# Maturing a nanobody against a putative quinol monooxygenase, one mutation at a time

The target is a putative quinol monooxygenase from Oxalobacteraceae; the sequence shown may be one domain of a longer protein. The binder is a nanobody, a single antibody domain of 113 residues that reaches its target mainly through three loops, CDR1, CDR2 and CDR3. Structures and outcomes alike are computed by a prediction model, and no experiment has checked them.

Target sequence: MQELIVIATLSAKPGHEAVIKAAVERIVPPTRAEDGCTRYDPHIDLEHPGRYVIVEAWRDAEAHQRHLATPHFLELVKTIDGLADIQILKLNQLL

Starting binder sequence: EVQLVESGGGVVQPGGSLRLSCVASRITSDLDIMAWYRQTPGNQRDWLATIVLEDITMYADSVKGRFTVSRDNAKNTVYLQMNSLRPEDTALYYCRDYFNGYWGQGTLVTVSS

In silico complex, binder last:
């Protein structure tokens, strides 16, 4: 069965970039420790300061859904609300 | 792309209740996280409530205990039950597909005597 790939983009509103960066940094260690998380790598968009992109891989969709229920993910949602927008793509690897 | 349509707004007296609905159509991805916001003229949209998966909910302090978010996945619908309404709750109410950033057009709630 193919892993689920998730591309998550967090776009901080002006003036909130540092808070969002810190929130992204905080979620990485506990997320990487989750059963079914095979990749969770944050990046800074070189052309859009304050846009952070996380490249994620999950064993399956159920592992990703369990991630959404974790305390560390729910804390991220609370922290970024009103300060950033988040968007995700769910992908299957083509080749 | 998902389309979100809010309904159930109207005019209600202080202390009254309303139930808003947000129906999703043209669904091409999971709607794992849905949220409700409101906006008054000249202001940013204020977050009110979020529902994660089937039943994990979070609320802004200003509505906690008065508003309840829920969903019916068979109908692709998210609800906002609003009780003990106050004039300060007068606003345009929006639902949002949190991960894809799409918004509905809003439904107006007016609380006045």

Residues are numbered sequentially along each chain, not by an antibody scheme.

In the starting model, the nanobody sits over a patch of the target built from helix residues (His64 to Phe73, then Leu74 to Lys78), a short loop at Asp81 and Gly82, and a strand running from Asp85 to Lys90. The middle of the patch is greasy and its rim is charged. From CDR1, binder Asp30 and Asp32 form salt bridges with target Lys90, Asp32 also hydrogen-bonds to Gln65, and Ile33 rests against Phe73. From CDR2, Val52, Leu53, Ile56 and Met58 cover the helix residues. From CDR3, Arg96 pairs with Asp85, Tyr98 lies on Val77 and Ile86, and Phe99 reaches Leu68, Phe73, Ile86 and Ile88. Two framework residues, Tyr37 and Trp47, meet Asp81.

Each variant below is compared with the reference, meaning the best design so far. A variant predicted to be better becomes the new reference; otherwise the reference stays. Before reading each outcome, try to guess it from the mutation and its surroundings.

## 1. Tyr98 to Arg

The complex between the target and the Tyr98 to Arg variant is predicted to bind less tightly than the starting design, which remains the reference. Tyr98, in CDR3, lies against target Val77 and Ile86. Arg98 gives up both contacts for a salt bridge with Asp81 and a side-chain hydrogen bond to the backbone of Ala84. In CDR2, Leu53 also loses its contact with Gln65. A likely reason is that a charged side chain is a poor substitute for an aromatic one beside greasy residues, even when it finds an acidic partner.

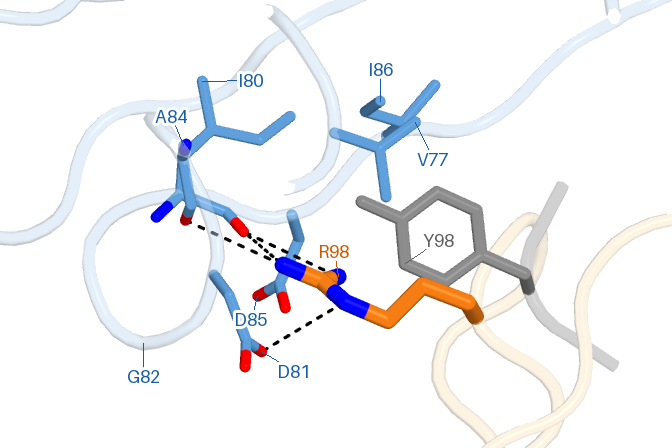
Tyr98 to Arg, with the old side chain in gray, the new one in orange, and target residues including Val77, Asp81, Ala84 and Ile86 in blue. Each close-up shows one of several predicted models, with close polar atoms joined by dashes; the text counts only contacts that most of the models share.

## 2. Ile33 to Leu

Ile33 to Leu on this binder: the variant is predicted to bind the target more tightly, and it becomes the new reference. Residue 33 is in CDR1 and touches target Phe73 both before and after. The other changes are mixed. Thr50 and Tyr98 gain hydrogen bonds to Asp81, and Leu53 gains Ala69. Against that, Asp32 loses its salt bridge with Lys90, and Phe99 lets go of Phe73 and Ile86. Isoleucine and leucine are equally large and equally greasy, so the contacts alone do not explain the gain.

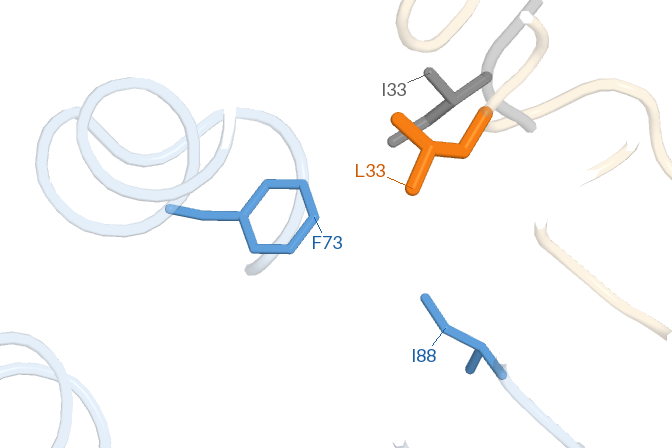
Ile33 to Leu beside target residues Phe73 and Ile88.

## 3. Arg96 to Ser

Relative to the reference, Arg96 to Ser seems to strongly disfavor complex formation with the target in the model, so the reference stays. Arg96, in CDR3, forms a salt bridge with target Asp85, while Ser96 keeps no steady contact with the target. Nearby, Leu53 loses Ala69, Met58 loses Lys78, and Tyr98 loses a backbone-to-backbone hydrogen bond with Ile88. Asp32 regains its salt bridge with Lys90, yet the prediction is still much worse. The probable cause is that serine is short and uncharged, leaving Asp85 without its positive partner.

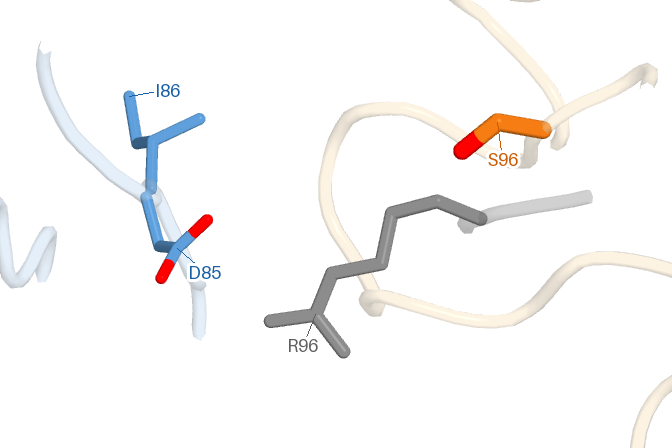
Arg96 to Ser beside target residues Asp85 and Ile86.

## 4. Tyr98 to Asn

Tyr98 to Asn is predicted to render the binder far less potent at binding the target, and the reference is kept. In the current reference, Tyr98 hydrogen-bonds to target Asp81, rests on Ile86, and shares a backbone-to-backbone hydrogen bond with Ile88. Asn98 has only glancing contact with Ile86 and Gln87. Phe99 picks up a backbone hydrogen bond with Ile88 but loses its contact with Lys90. As with arginine at this position, the result suggests that a polar side chain cannot replace the tyrosine's broad aromatic surface.

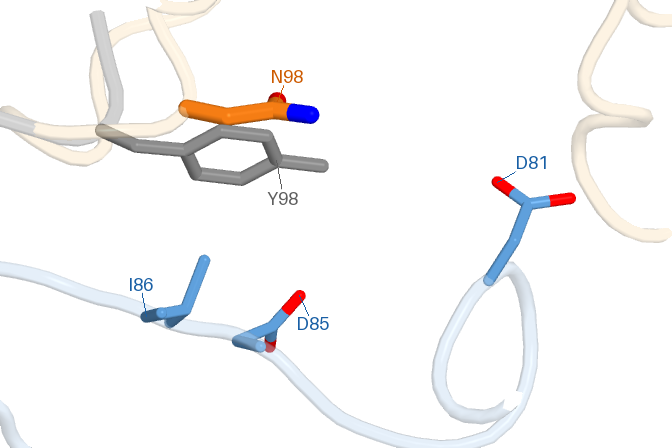
Tyr98 to Asn beside target residues Asp81, Asp85 and Ile86.

## 5. Asp32 to His, Leu33 to Gln and Gly101 to Ser

The complex between the target and the variant carrying Asp32 to His, Leu33 to Gln and Gly101 to Ser is predicted to bind far less tightly than the reference, which stays in place. In the reference, Asp32 hydrogen-bonds to target Gln65 and touches Leu68, Leu33 rests on Phe73, and Gly101 only grazes Gln87. For the variant, the model does not settle on a reliable placement, so there are no new contacts to interpret. Placing polar glutamine where leucine met Phe73 may be part of the problem, but the three mutations arrive together and none can be singled out.

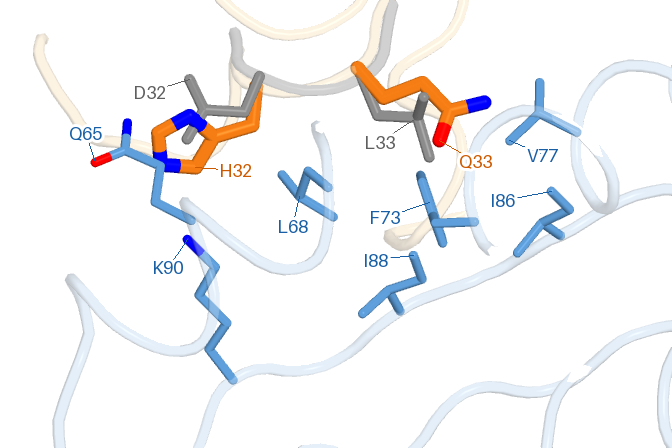
Asp32 to His and Leu33 to Gln, with the variant laid onto the earlier design's pose, near target residues Gln65, Leu68, Phe73 and Lys90.

## 6. Phe99 to Ala

Phe99 to Ala on this binder: the variant is predicted to bind the target much more loosely, and the reference does not change. Phe99, in CDR3, spreads over target His64, Leu68, Ile88 and Lys90. Ala99 keeps only a faint contact with Ile88. Asp32 regains its salt bridge with Lys90, but this does not rescue the prediction. The simplest inference is one of size: alanine's single methyl group cannot fill the space of an aromatic ring.

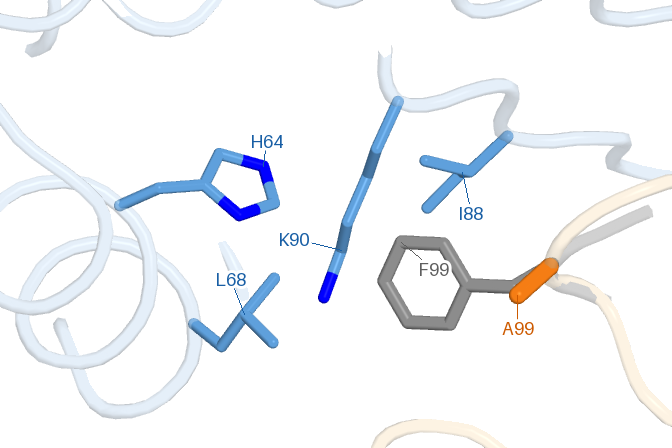
Phe99 to Ala beside target residues His64, Leu68, Ile88 and Lys90.

## 7. Phe99 to Tyr

Relative to the reference, Phe99 to Tyr seems to leave predicted complex formation with the target about unchanged, so the mutation is not carried forward. Tyr99 still covers target Leu68, Ile88 and Lys90, and it now hydrogen-bonds to His64, which the phenylalanine had merely rested against. Tyrosine is phenylalanine with a hydroxyl group added, so the aromatic surface survives. The extra hydrogen bond brings no clear predicted benefit by itself.

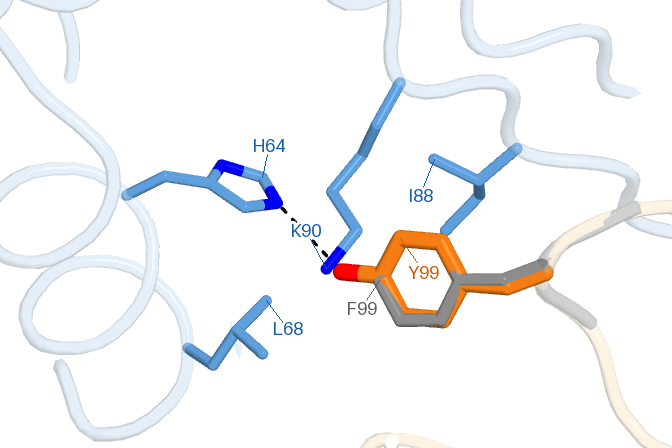
Phe99 to Tyr beside target residues His64, Leu68, Ile88 and Lys90.

## 8. Asn100 to Asp

Asn100 to Asp is predicted to render the binder neither more nor less potent, to any clear degree, at binding the target; the reference stays. Asn100 sits near the tip of CDR3 and has only light contact with target Gln87 and Ile88. Asp100 has light contact with Gln87 alone. The two side chains are similar in size, and the added negative charge finds no partner. With so little contact at stake, a small effect is unsurprising.

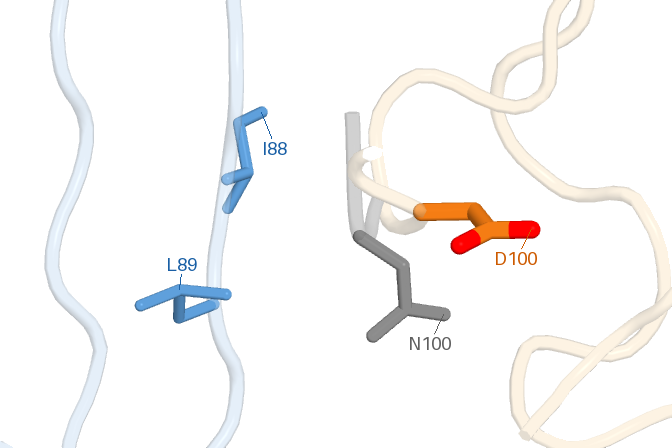
Asn100 to Asp beside target residues Ile88 and Leu89.

## 9. Val52 to Ile, Phe99 to Tyr and Asn100 to Gly

The complex between the target and the variant carrying Val52 to Ile, Phe99 to Tyr and Asn100 to Gly is predicted to bind more tightly than the reference, and all three mutations are carried forward. In CDR2, Val52 touches target Leu68 and Leu74, whereas Ile52 reaches Leu68, Phe73 and Val77. Tyr99 keeps the contacts of Phe99 and adds a hydrogen bond to His64. Gly100 forms a backbone-to-backbone hydrogen bond with Ile88. Trp47 and Tyr98 each lose a hydrogen bond to Asp81. Phe99 to Tyr alone made little predicted difference, so the gain may lie with the other two mutations or with the combination; no variant separates them.

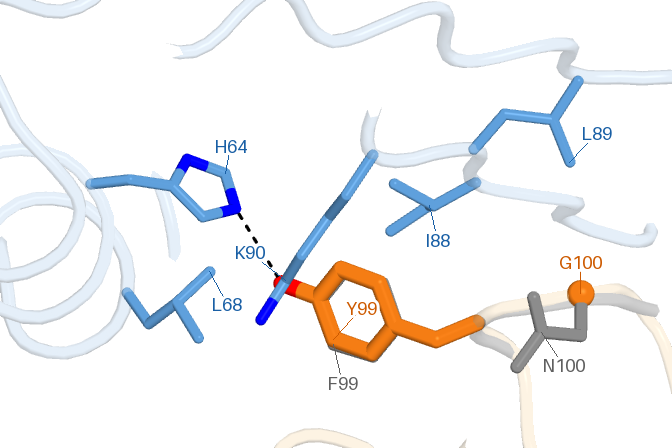
Phe99 to Tyr and Asn100 to Gly beside target residues His64, Leu68, Ile88, Leu89 and Lys90.

## 10. Asp32 to Asn

Asp32 to Asn on this binder: the variant is predicted to bind the target about as well as the reference, which is retained. Asp32, in CDR1, hydrogen-bonds to target Gln65 and rests on Leu68. Asn32 keeps only slight contact with both. Asparagine is close to aspartate in size but carries no charge. In the reference, Asp32 has no salt bridge to lose, which may be why removing its charge costs little in the model.

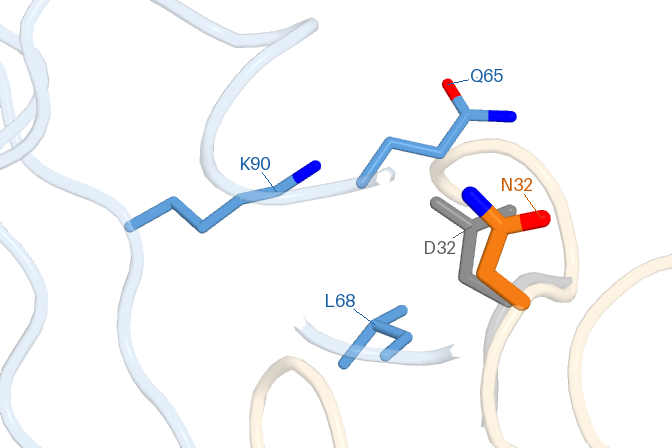
Asp32 to Asn beside target residues Gln65, Leu68 and Lys90.

## 11. Ile56 to Tyr

Relative to the reference, Ile56 to Tyr seems to favor complex formation with the target in the model, and the variant becomes the new reference. Residue 56, in CDR2, touches target Ala69 and Leu74 in both versions. Around it, Ile52 gains a contact with Leu74, while Leu33 loses Phe73. A tyrosine offers a larger, aromatic surface to the same two greasy neighbors, which plausibly helps, though the list of contacts hardly changes.

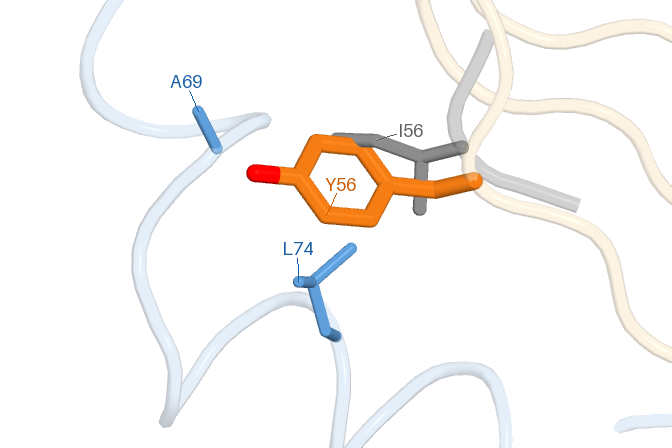
Ile56 to Tyr beside target residues Ala69 and Leu74.

## 12. Ile52 to Leu

Ile52 to Leu is predicted to render the binder far less potent at binding the target, so Ile52 remains in the reference. Ile52 touches target Phe73, Leu74 and Val77; Leu52 keeps only Leu74. The loss spreads, too: Asp32 loses Leu68, and both Leu53 and Tyr56 lose Ala69. Since the two side chains are equal in size and greasiness, the likely difference is shape, with isoleucine's branch close to the backbone suiting this spot better.

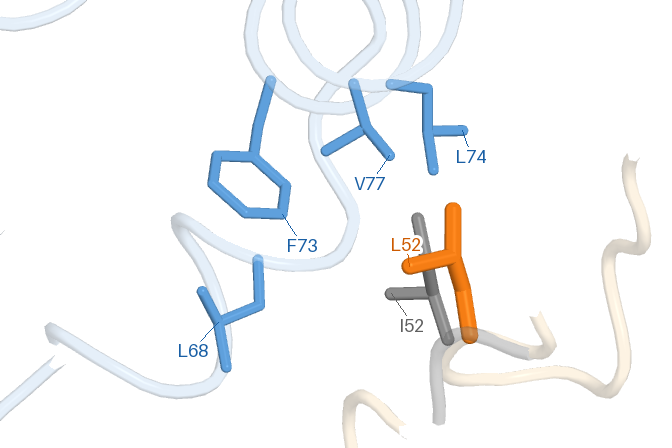
Ile52 to Leu beside target residues Leu68, Phe73, Leu74 and Val77.

## 13. Gly100 to Gln

The complex between the target and the Gly100 to Gln variant is predicted to bind less tightly than the reference, which is unchanged. Gly100, in CDR3, forms a backbone-to-backbone hydrogen bond with target Ile88. Gln100 loses it and keeps only light contact with Gln87 and Ile88. Glycine has no side chain to accommodate, so the longer glutamine may keep the loop from coming close enough for that bond.

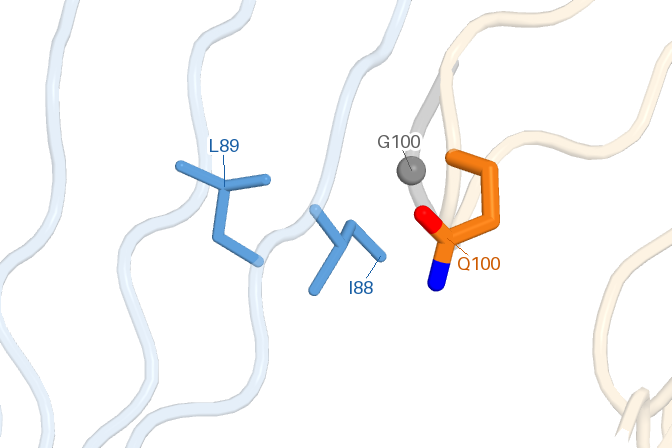
Gly100 to Gln beside target residues Ile88 and Leu89.

## 14. Leu53 to Gln

Leu53 to Gln on this binder: the variant is predicted to bind the target about as well as the reference, and the mutation is not adopted. Leu53, in CDR2, covers target Gln65, Leu68 and Ala69. Gln53 still touches Leu68, loses Ala69, and hydrogen-bonds through its side chain to both the side chain and the backbone of Gln65. It seems that polar contacts make up for the lost greasy ones, since this position faces both kinds of neighbor.

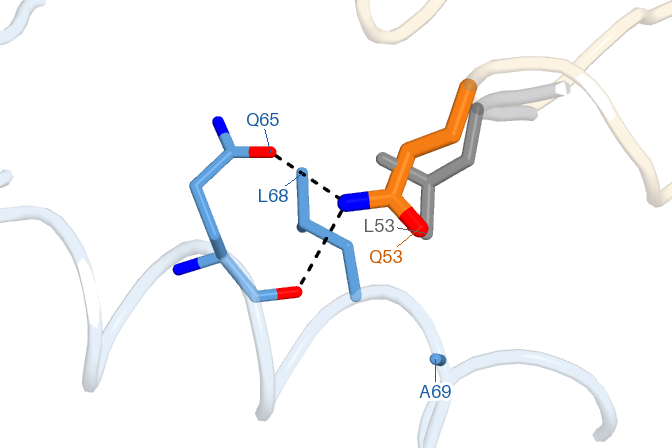
Leu53 to Gln beside target residues Gln65, Leu68 and Ala69.

## 15. Tyr99 to Leu

Relative to the reference, Tyr99 to Leu seems to strongly disfavor complex formation with the target in the model, and Tyr99 is kept. Tyr99 hydrogen-bonds to target His64 and lies over Leu68, Ile88 and Lys90. With Leu99, the model finds no placement it trusts, so the new contacts cannot be read. Leucine is greasy but not aromatic. Together with the alanine result, this suggests that position 99 needs a ring, not just any greasy side chain.

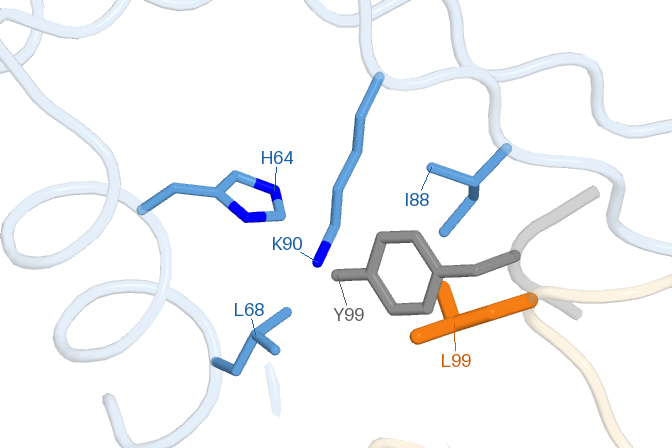
Tyr99 to Leu beside target residues His64, Leu68, Ile88 and Lys90.

## 16. Leu53 to Met, Met58 to Phe and Tyr99 to Phe

Leu53 to Met, Met58 to Phe and Tyr99 to Phe together are predicted to render the binder far less potent at binding the target, and the reference stands. Met53 keeps target Leu68 but loses Gln65 and Ala69. Phe58 touches the same Leu74, Val77 and Lys78 as Met58. Phe99 retains the contacts of the tyrosine ring but loses the hydrogen bond to His64. These modest losses do not account for so large a predicted drop. Phenylalanine and tyrosine were about equal at position 99 in an earlier reference, and no variant isolates the other two mutations.

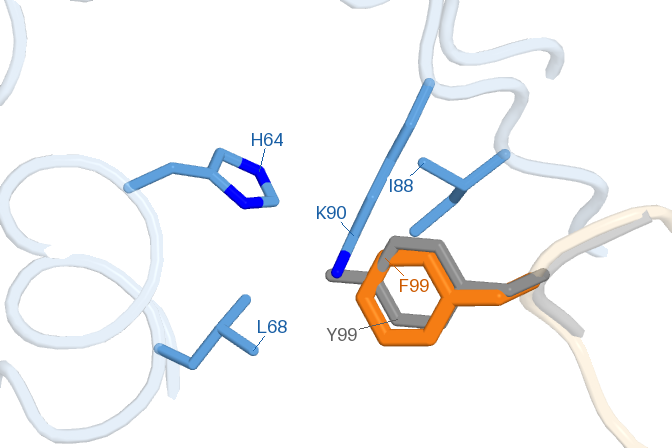
Tyr99 to Phe beside target residues His64, Leu68, Ile88 and Lys90.

## 17. Tyr98 to Asn, in the current reference

The complex between the target and this Tyr98 to Asn variant is predicted to bind far less tightly than the reference, which is left as it was. The same mutation was tried earlier, before positions 52, 56, 99 and 100 changed. Here Tyr98 rests on target Ile86 and shares a backbone-to-backbone hydrogen bond with Ile88. With Asn98, the model reaches no dependable arrangement. The inference from before still fits: asparagine lacks the aromatic surface that tyrosine offers Ile86.

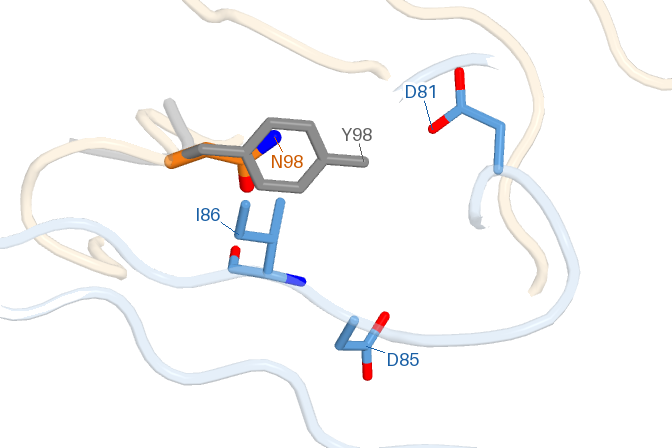
Tyr98 to Asn in the later reference, beside target residues Asp81, Asp85 and Ile86.

## The final design

The best design overall is the reference that emerged from the Ile56 to Tyr variant. It differs from the start by five mutations: Ile33 to Leu, Val52 to Ile, Ile56 to Tyr, Phe99 to Tyr and Asn100 to Gly. It is predicted to bind far more tightly than the starting design, and the model is confident in its interface. Whether it binds in reality is unknown.

Final binder sequence: EVQLVESGGGVVQPGGSLRLSCVASRITSDLDLMAWYRQTPGNQRDWLATIILEDYTMYADSVKGRFTVSRDNAKNTVYLQMNSLRPEDTALYYCRDYYGGYWGQGTLVTVSS

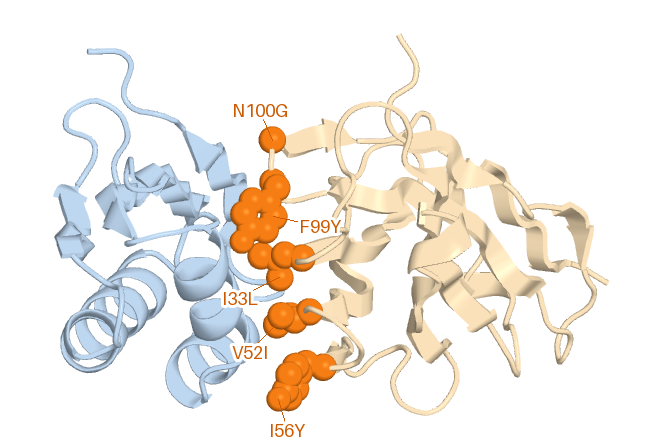
The whole final complex, with the target in pale blue, the binder in pale orange, and the side chains that differ from the start as orange spheres.

## What this target wants from a binder

The predictions favor a binder that lays aromatic and greasy side chains over the target's helix and strand, with a few well-placed charges at the rim.

CDR3 carries the clearest lessons. Position 98 favors tyrosine beside Ile86; arginine and asparagine both do worse there. Position 99 favors an aromatic ring over Leu68, Ile88 and Lys90. Tyrosine and phenylalanine come out about equal in the one direct comparison, while alanine and leucine fare far worse. Position 96 favors arginine, which pairs with Asp85, over serine. At position 100, glycine is preferred to glutamine and brings a backbone hydrogen bond with Ile88, though its advantage over asparagine was seen only alongside other mutations.

In CDR2, position 52 favors isoleucine over leucine against Phe73, Leu74 and Val77, a reminder that shape can matter as much as greasiness. Its edge over valine is less certain, because that change came in a group. Position 56 favors tyrosine over isoleucine beside Ala69 and Leu74. Position 53 accepts leucine or glutamine about equally.

In CDR1, position 33 favors leucine over isoleucine, for reasons the contacts leave open. Position 32 tolerates asparagine in place of aspartate. Asp30 keeps a salt bridge with Lys90 in the final model, but its importance was never tested.

What the predictions advise against is putting polar or charged side chains at position 98, shrinking the ring at position 99 or replacing it with a non-aromatic side chain, and removing the positive charge at position 96. Histidine at 32, glutamine at 33, serine at 101, methionine at 53 and phenylalanine at 58 appeared only in poorly ranked combinations, so their individual effects remain open.